A site that mixes exposed charge with flat rings poses a problem of balance, because a binder must cover the rings while repaying each polar group for the water it loses. The target here, a DUF4198 domain-containing protein from Pseudomonadota, presented such a site, with arginines and glutamates alongside histidines, prolines and a tryptophan.

Target sequence: MKWLAMLTLLFATQASAHHGWSEYDADKPLQLKGTIEESGYTHPHGYVRLKTAAKTWLVVLAPPSRMENRGLAKDALAKGNTATVHGYPHRTKPDELRAERITIGDKTTELR

Starting minibinder, 66 residues: QPLSDRNRTVDETIADARREYRQVRRALIAQGYSPEFVRAELAQLEEDLRVDIRRARERARRRAAQ

This is the structural model for those sequences.
């Protein structure tokens, strides 16, 4: 059963290798509002799993260094918080979006 | 336009980009990622930061023309 753990490690490594803006469709801007179900505040990019009315999105954020420098701390991404994101969907992954801006409470943070 | 982009000068954008690049490089190395992974991620970050700087220069040019 050790091969399941190795497959998990491979997926995590591959998933974090490519998040360039060119992978996302700038011609199809989206605004999503939902509840944060899960978040990560890790390099190379943070993320939230955002539950919207239609589906749960994987929202790719900025590196933690950028988020900290712009005043978006890890605890703002806590499970249960409501967030509005503006971003662009991945060209081939239907439930993935990279955000250029996120609003939590009355604070909007630019991520690009 | 995003508010933070509207308020930053070109020089501030460049300084922020250099600081972020160093912070991200340090974090990736400290987390023990392979050299190939670190190189690929930093190359992608560098491209993103170049775009940010280009946008800041475009905004400054448009403001000078008003």
């Amino acid at each position: 059963m050790k091969w399941l753990a190795m497959l998990t490690l491979l997926f995590a490594t591959q998933a974090s290798a490519h998040h360039g803006w060119s992978e996302y469709d700038a011609d199809k801007p989206l605004q999503l509002k939902g509840t944060i179900e899960e978040s990560g505040y890790t390099h190379p990019h943070g993320y939230v799993r955002l539950k919207t009315a239609a589906k749960t999105w994987l929202v790719v954020l900025a590196p933690p260094s950028r988020m900290e420098n712009r005043g978006l701390a890890k605890d703002a991404l806590a499970k249960g918080n409501t967030a509005t994101v503006h971003g662009y969907p991945h060209r081939t992954k239907p439930d993935e979006l990279r955000a250029e801006r996120i609003t939590i409470g009355d604070k909007t943070t630019e991520l690009r | 336009q995003p508010l933070s982009d509207r308020n930053r000068t070109v020089d501030e954008t460049i300084a922020d980009a250099r600081r972020e690049y160093r912070q991200v490089r340090r974090a990736l190395i400290a987390q023990g990622y392979s050299p190939e992974f670190v190189r690929a991620e930093l190359a992608q970050l560098e491209e993103d930061l170049r775009v940010d700087i280009r946008r800041a220069r475009e905004r400054a040019r448009r403001r000078a023309a008003q």

All structures and outcomes in this account were computed, and none was measured.

The binder began with two helices against the site. On helix 1, V24, A27 and L28 lay against target H43, and E20 paired with target R66. On helix 2, F37 and E41 covered target P44, while D48 and D52 formed salt bridges to target R98 and R66, respectively. A script made each variant from the current lead, initially this design.

## Variant 1: positions 24, 27 and 44

The swaps were V to I at position 24, A to I at position 27 and Q to D at position 44. Versus the starting design, this variant was predicted to be the stronger binder.

Binder I24 moved from target H43 to P63, while I27 stayed on H43 with a larger nonpolar side chain. Binder Q44 had rested against target G20, whereas D44 formed a salt bridge to R98 and a hydrogen bond to the W21 backbone. The binder shifted, bringing its A40 to target H18 and its D48 to target R66, and losing the hydrogen bond from its Q23 to target N69. Fuller packing and charge pairing may both have helped, but no swap was isolated. All three were carried forward in the new lead.

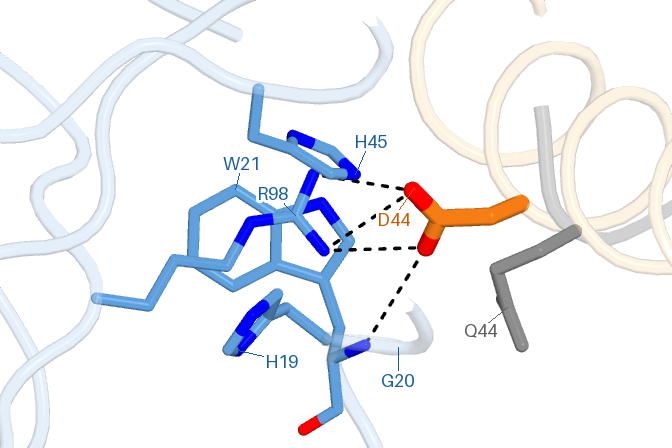
Q to D at position 44, with the old side chain gray, the new one orange, and target residues including G20, W21 and R98 blue. Throughout, dashed lines are the polar contacts of just the one model drawn; the text follows the consensus of the predictions, so the two can differ.

## Variant 2: position 52

Given D to N at position 52, predicted binding dropped sharply. In helix 2 of the current lead, D52 formed a salt bridge to target R70. Asparagine has a similar shape but no charge, and the variant could not be placed reliably, suggesting that this lead depended on the pairing. D52 was retained.

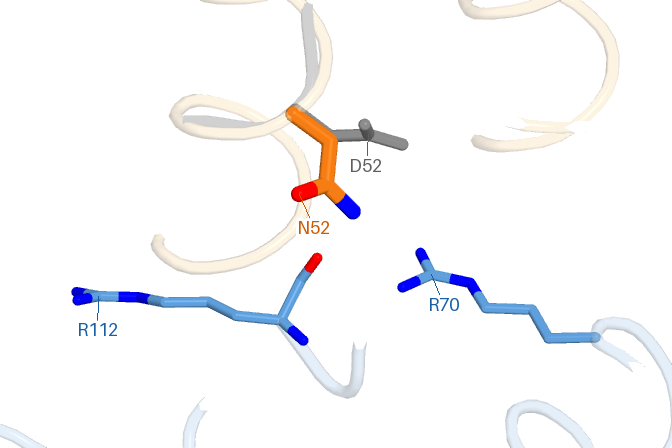
D to N at position 52, overlaid on the earlier pose, with target R70 and R112.

## Variant 3: position 48

What D to Y at position 48 did was greatly reduce predicted binding. Binder D48 had hydrogen-bonded to target W21 and formed salt bridges with R66, R98 and R112. A bulky, neutral ring probably could not replace a compact anion among these arginines, though no dependable structure emerged. The swap was dropped.

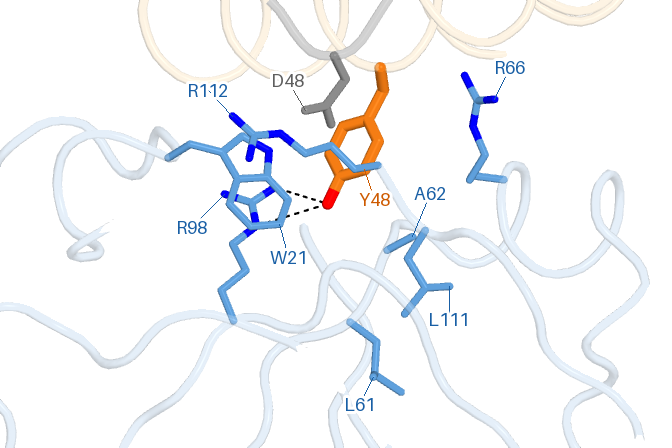
D to Y at position 48, among target W21, R66, R98 and R112.

## Variant 4: positions 6, 45 and 55

This variant combined R to M at position 6, L to W at position 45 and R to K at position 55. It was predicted to be a weaker binder than the current lead, which stood.

Binder R6, in a loop, had lain against target E110. On helix 2, L45 had grazed target R66 and R55 had paired with target E100. The variant's placement was uncertain, so lost arginine contacts could not be separated from added bulk as the cause.

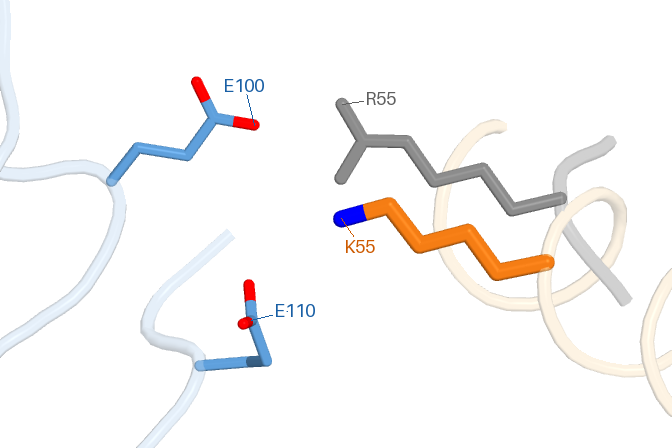
R to K at position 55, with target E100 and E110.

## Variant 5: position 41

With E to H at position 41, modelled binding fell. Binder E41 had covered target P44 and hydrogen-bonded to H45, and histidine kept only the packing. The binder also shifted, bringing its R55 near the like charge of target R112. Either change could have contributed, and E41 stayed.

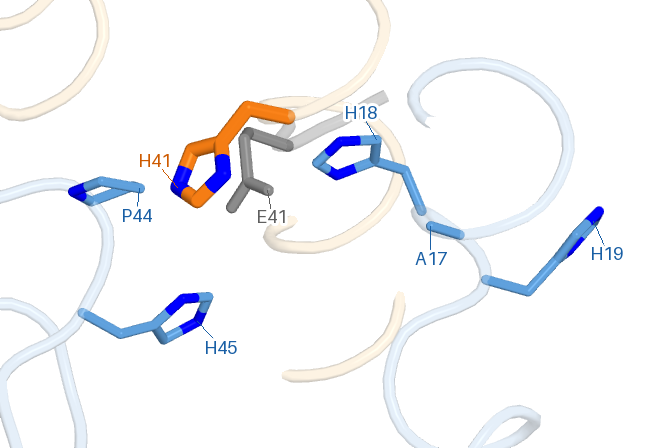
E to H at position 41, near target H18, P44 and H45.

## Variant 6: positions 6, 41 and 48

The joint effect of R to N at position 6, E to F at position 41 and D to K at position 48 was to cut predicted binding severely, and none was kept.

No reliable complex was found. The replaced residues had engaged target E110, P44 and H45, and the arginine cluster. Lysine at binder position 48 would have faced positive charges, a plausible penalty that was not tested alone.

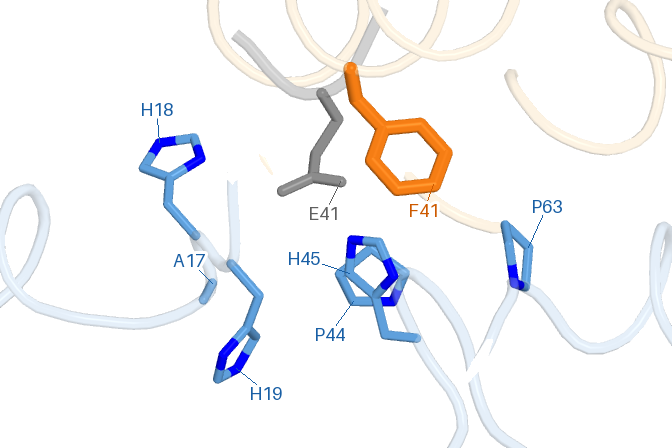
E to F at position 41, overlaid on the earlier pose, with target H18, P44, H45 and P63.

## Variant 7: positions 8, 24 and 55

The swaps were R to E at position 8, I to V at position 24 and R to E at position 55. Against the current lead, this was the weaker binder in prediction, and it was discarded.

Binder R8 had sat near the like charge of target R70, and R55 had paired with target E100, but neither new glutamate found a lasting partner. The smaller V24 left target P63 and only brushed H43 and S65. As the binder moved, its D52 paired with target R66 and its D44 lost the bond to the target's W21 backbone. The losses apparently outweighed any relief of repulsion.

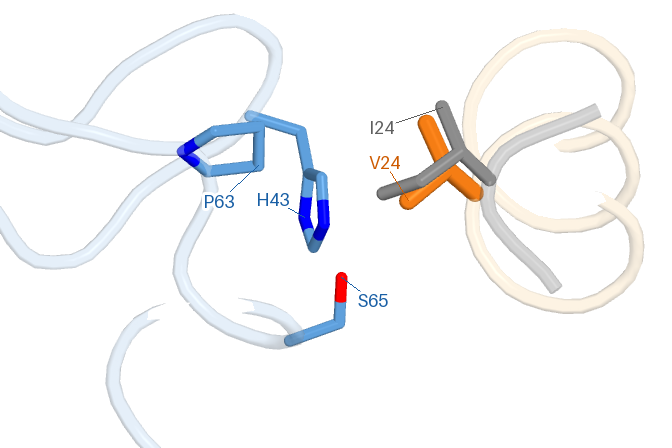
I to V at position 24, with target H43, P63 and S65.

## Variant 8: position 41

Given E to R at position 41, computed binding dropped steeply, and the lead was unchanged. A long cation probably could not reproduce the glutamate's fit against target P44 and its hydrogen bond to H45, although the variant had no trustworthy placement to confirm this.

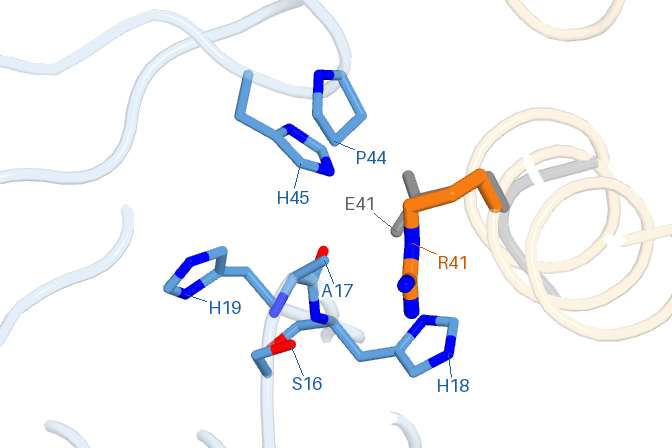
E to R at position 41, overlaid on the earlier pose, with target H18, P44 and H45.

## Variant 9: position 2

Swapping P to N at position 2 left predicted binding essentially as it was. The binder's loop proline had only grazed target N69, and asparagine made no persistent contact, so little seemed at stake. The swap was not adopted.

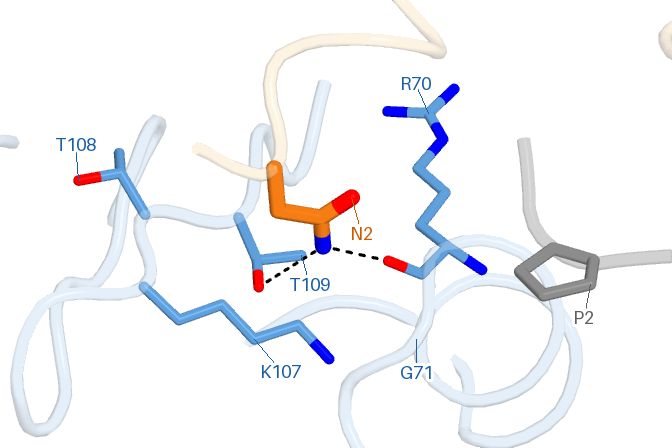
P to N at position 2, with the old binder overlaid on the new pose near target R70, G71 and T108.

## Variant 10: position 33

Versus the current lead, the variant with Y to V at position 33 was predicted to bind about equally well. Binder Y33 had reached from the loop between the helices to hydrogen-bond with the backbone of target H43. Valine made no lasting contact, suggesting that this bond was dispensable. The lead kept Y33.

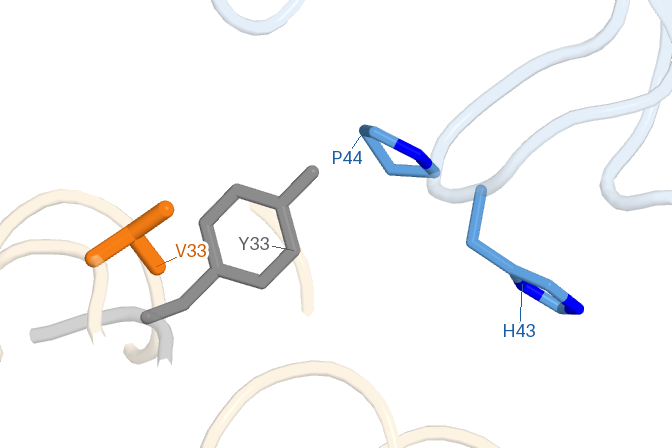
Y to V at position 33, beside target H43 and P44.

## Variant 11: position 2

With P to L at position 2, expected binding stayed about level, and the lead stood. The faint contact with target N69 disappeared, and leucine, like asparagine, found no regular partner. Polarity seemed to matter little at this peripheral position.

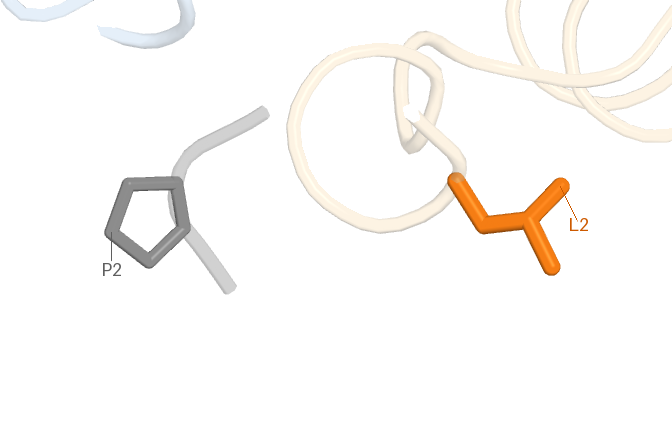
P to L at position 2, with the old binder overlaid on the new pose and no target residue near enough to draw.

## Variant 12: positions 23, 37 and 48

Together, Q to M at position 23, F to Y at position 37 and D to L at position 48 reduced predicted binding and were set aside.

Binder M23 settled against target S65, which glutamine had only brushed, and Y37 preserved the packing against target H18 and P44. Binder L48 still touched target W21, R66 and R112, but without the aspartate's hydrogen bond and salt bridges. Elsewhere, binder D52 gained a pairing with target R66, and binder R55 lost its own with E100. The missing charge at position 48 was a likely, though unisolated, cause.

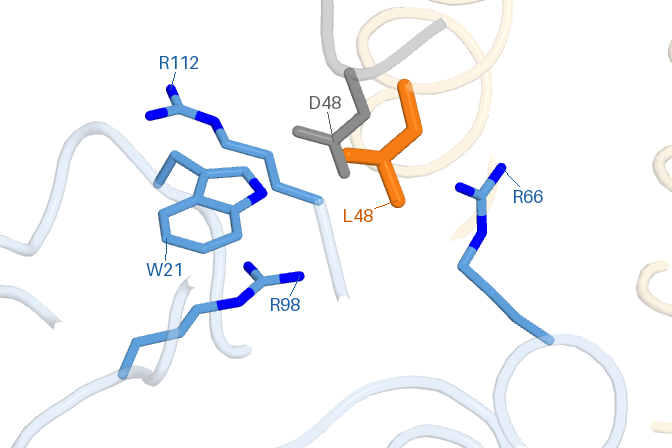
D to L at position 48, among target W21, R66, R98 and R112.

## Variant 13: position 20

The variant with E to P at position 20 was predicted to be a far weaker binder than the current lead. Binder E20 had lain along target R66 in a salt bridge. Proline removed that charge and may also have distorted helix 1. No convincing complex emerged, and E20 remained.

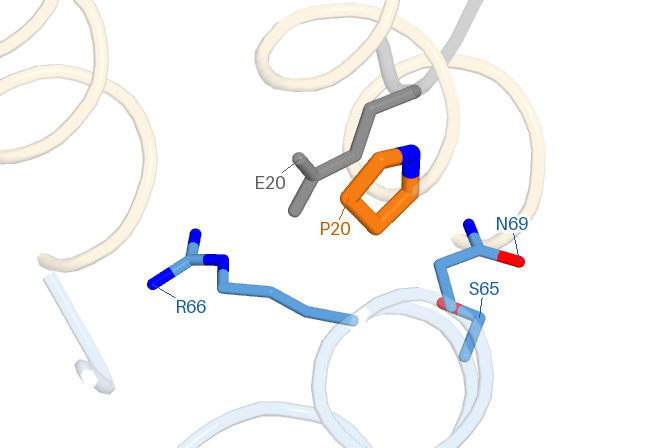
E to P at position 20, overlaid on the earlier pose, with target S65, R66 and N69.

## Variant 14: positions 27, 33 and 41

Given I to Y at position 27, Y to F at position 33 and E to R at position 41, modelled binding fell far below that of the current lead, which stood.

Binder I27 and Y33 had both engaged target H43, and E41 had bonded to target H45. The new contacts could not be established. Arginine at position 41 had been very damaging alone and may have sufficed here.

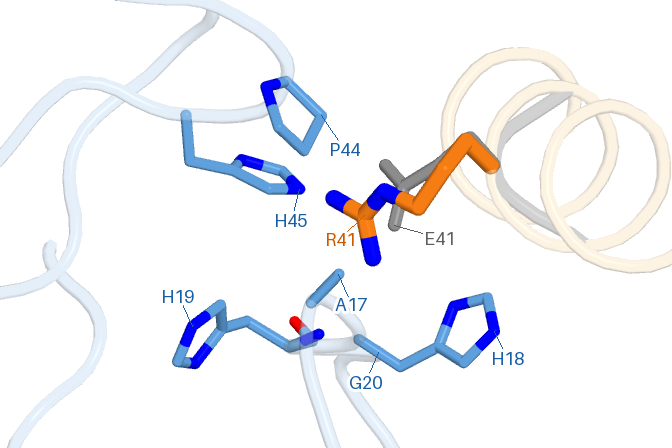
E to R at position 41, overlaid on the earlier pose, with target H19, G20, P44 and H45.

## Variant 15: position 37

What F to M at position 37 did was leave predicted binding much as before. The binder's ring had covered target H18 and P44, whereas the flexible methionine held no stable contact. That packing apparently added little, though the lead kept F37.

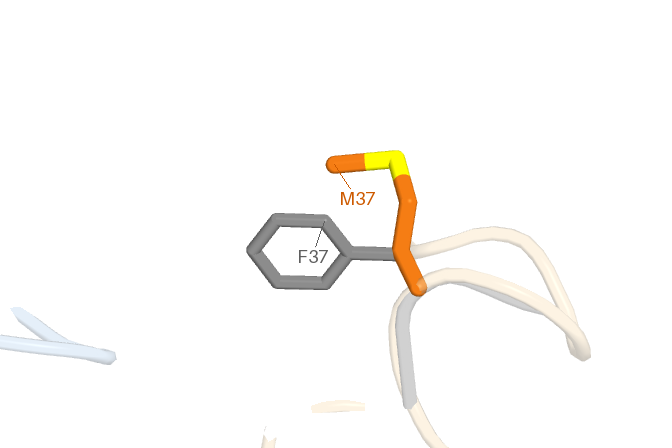
F to M at position 37, with the old binder overlaid on the new pose and no target residue within drawing range.

## Variant 16: position 20

With E to W at position 20, the variant was expected to bind much more weakly than the current lead and was discarded. It could not be positioned with confidence. Tryptophan suits a helix better than proline, so the lost salt bridge to target R66 was the simplest explanation for both results.

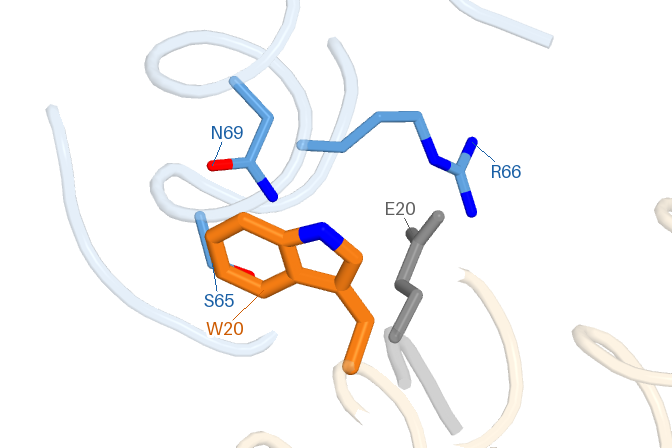
E to W at position 20, overlaid on the earlier pose, with target S65, R66 and N69.

## Variant 17: position 17

Given A to F at position 17, predicted binding rose, and this variant became the current lead. Neither residue, on helix 1, made sustained contact with the target. The binder shifted: its D48 lost packing against target R66 and the salt bridge to R98, and its D52 lost the salt bridge to target R70. These contacts did not explain the gain.

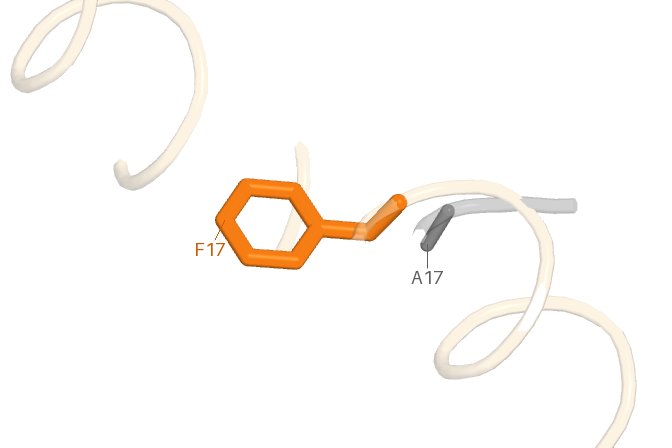
A to F at position 17, with no target residue close enough to show.

## Variant 18: position 23

Swapping Q to L at position 23 left computed binding about where it was. Binder Q23 had skimmed target S65 and N69, and leucine skimmed only S65. Binder R6 approached the like charge of target R101, and binder E47 lost a salt bridge to target R112, with no evident net cost. The lead kept Q23.

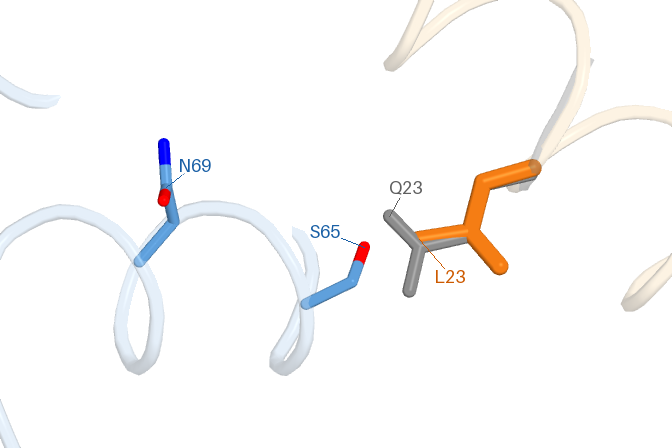
Q to L at position 23, beside target S65 and N69.

## Variant 19: position 52

The swap was D to N at position 52, now made with F17 present. Versus the current lead, this variant was predicted to be much the stronger binder, and it was kept.

Binder D52 had been only lightly touching target R70 and R112. Asparagine hydrogen-bonded to the R112 backbone, while binder E47 lost its salt bridge to that residue. In variant 2 the same swap had removed a working salt bridge. Here that bridge was already gone, so the amide, which can donate as well as accept hydrogen bonds, probably gained a partner at little cost.

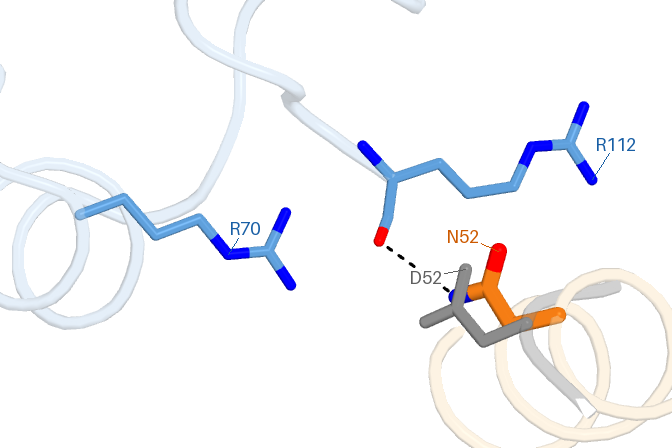
D to N at position 52, with target R70 and R112.

## What the site favored

Variant 19 was the best design overall, with a confidently modelled interface and far stronger predicted binding than the start. It carried F17, I24, I27, D44 and N52.

Final sequence: QPLSDRNRTVDETIADFRREYRQIRRILIAQGYSPEFVRAELADLEEDLRVNIRRARERARRRAAQ

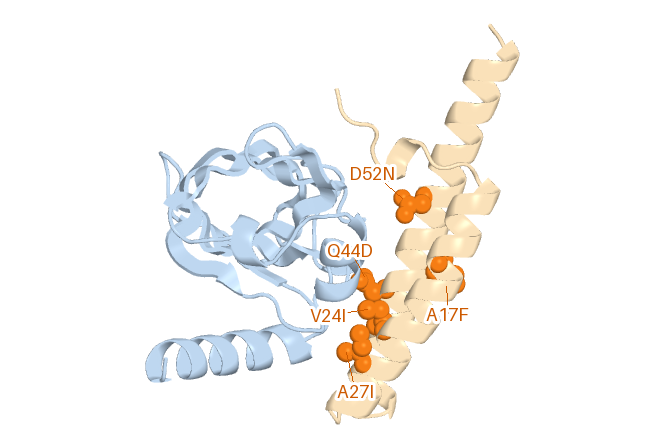
The final complex, with the target pale blue, the binder pale orange and the side chains that differ from the start as orange spheres.

The predictions favored acidic side chains at binder positions 20 and 48, facing target R66 and its neighbors, and a glutamate at position 41 to meet target H45. They also favored isoleucines at positions 24 and 27, against target P63 and H43, with an aspartate at position 44 for target R98, although these arrived as a group. Phenylalanine at position 17 helped without a clear structural reason. Position 52 favored aspartate while it paired with target R70, and asparagine once that pairing had gone.

Binder positions 2, 23, 33 and 37 tolerated the single swaps tried. The changes to avoid, by these predictions, were replacing the acids at positions 20, 41 and 48 with neutral, bulky or positive side chains, and assuming that a swap would keep its effect after the binder had shifted.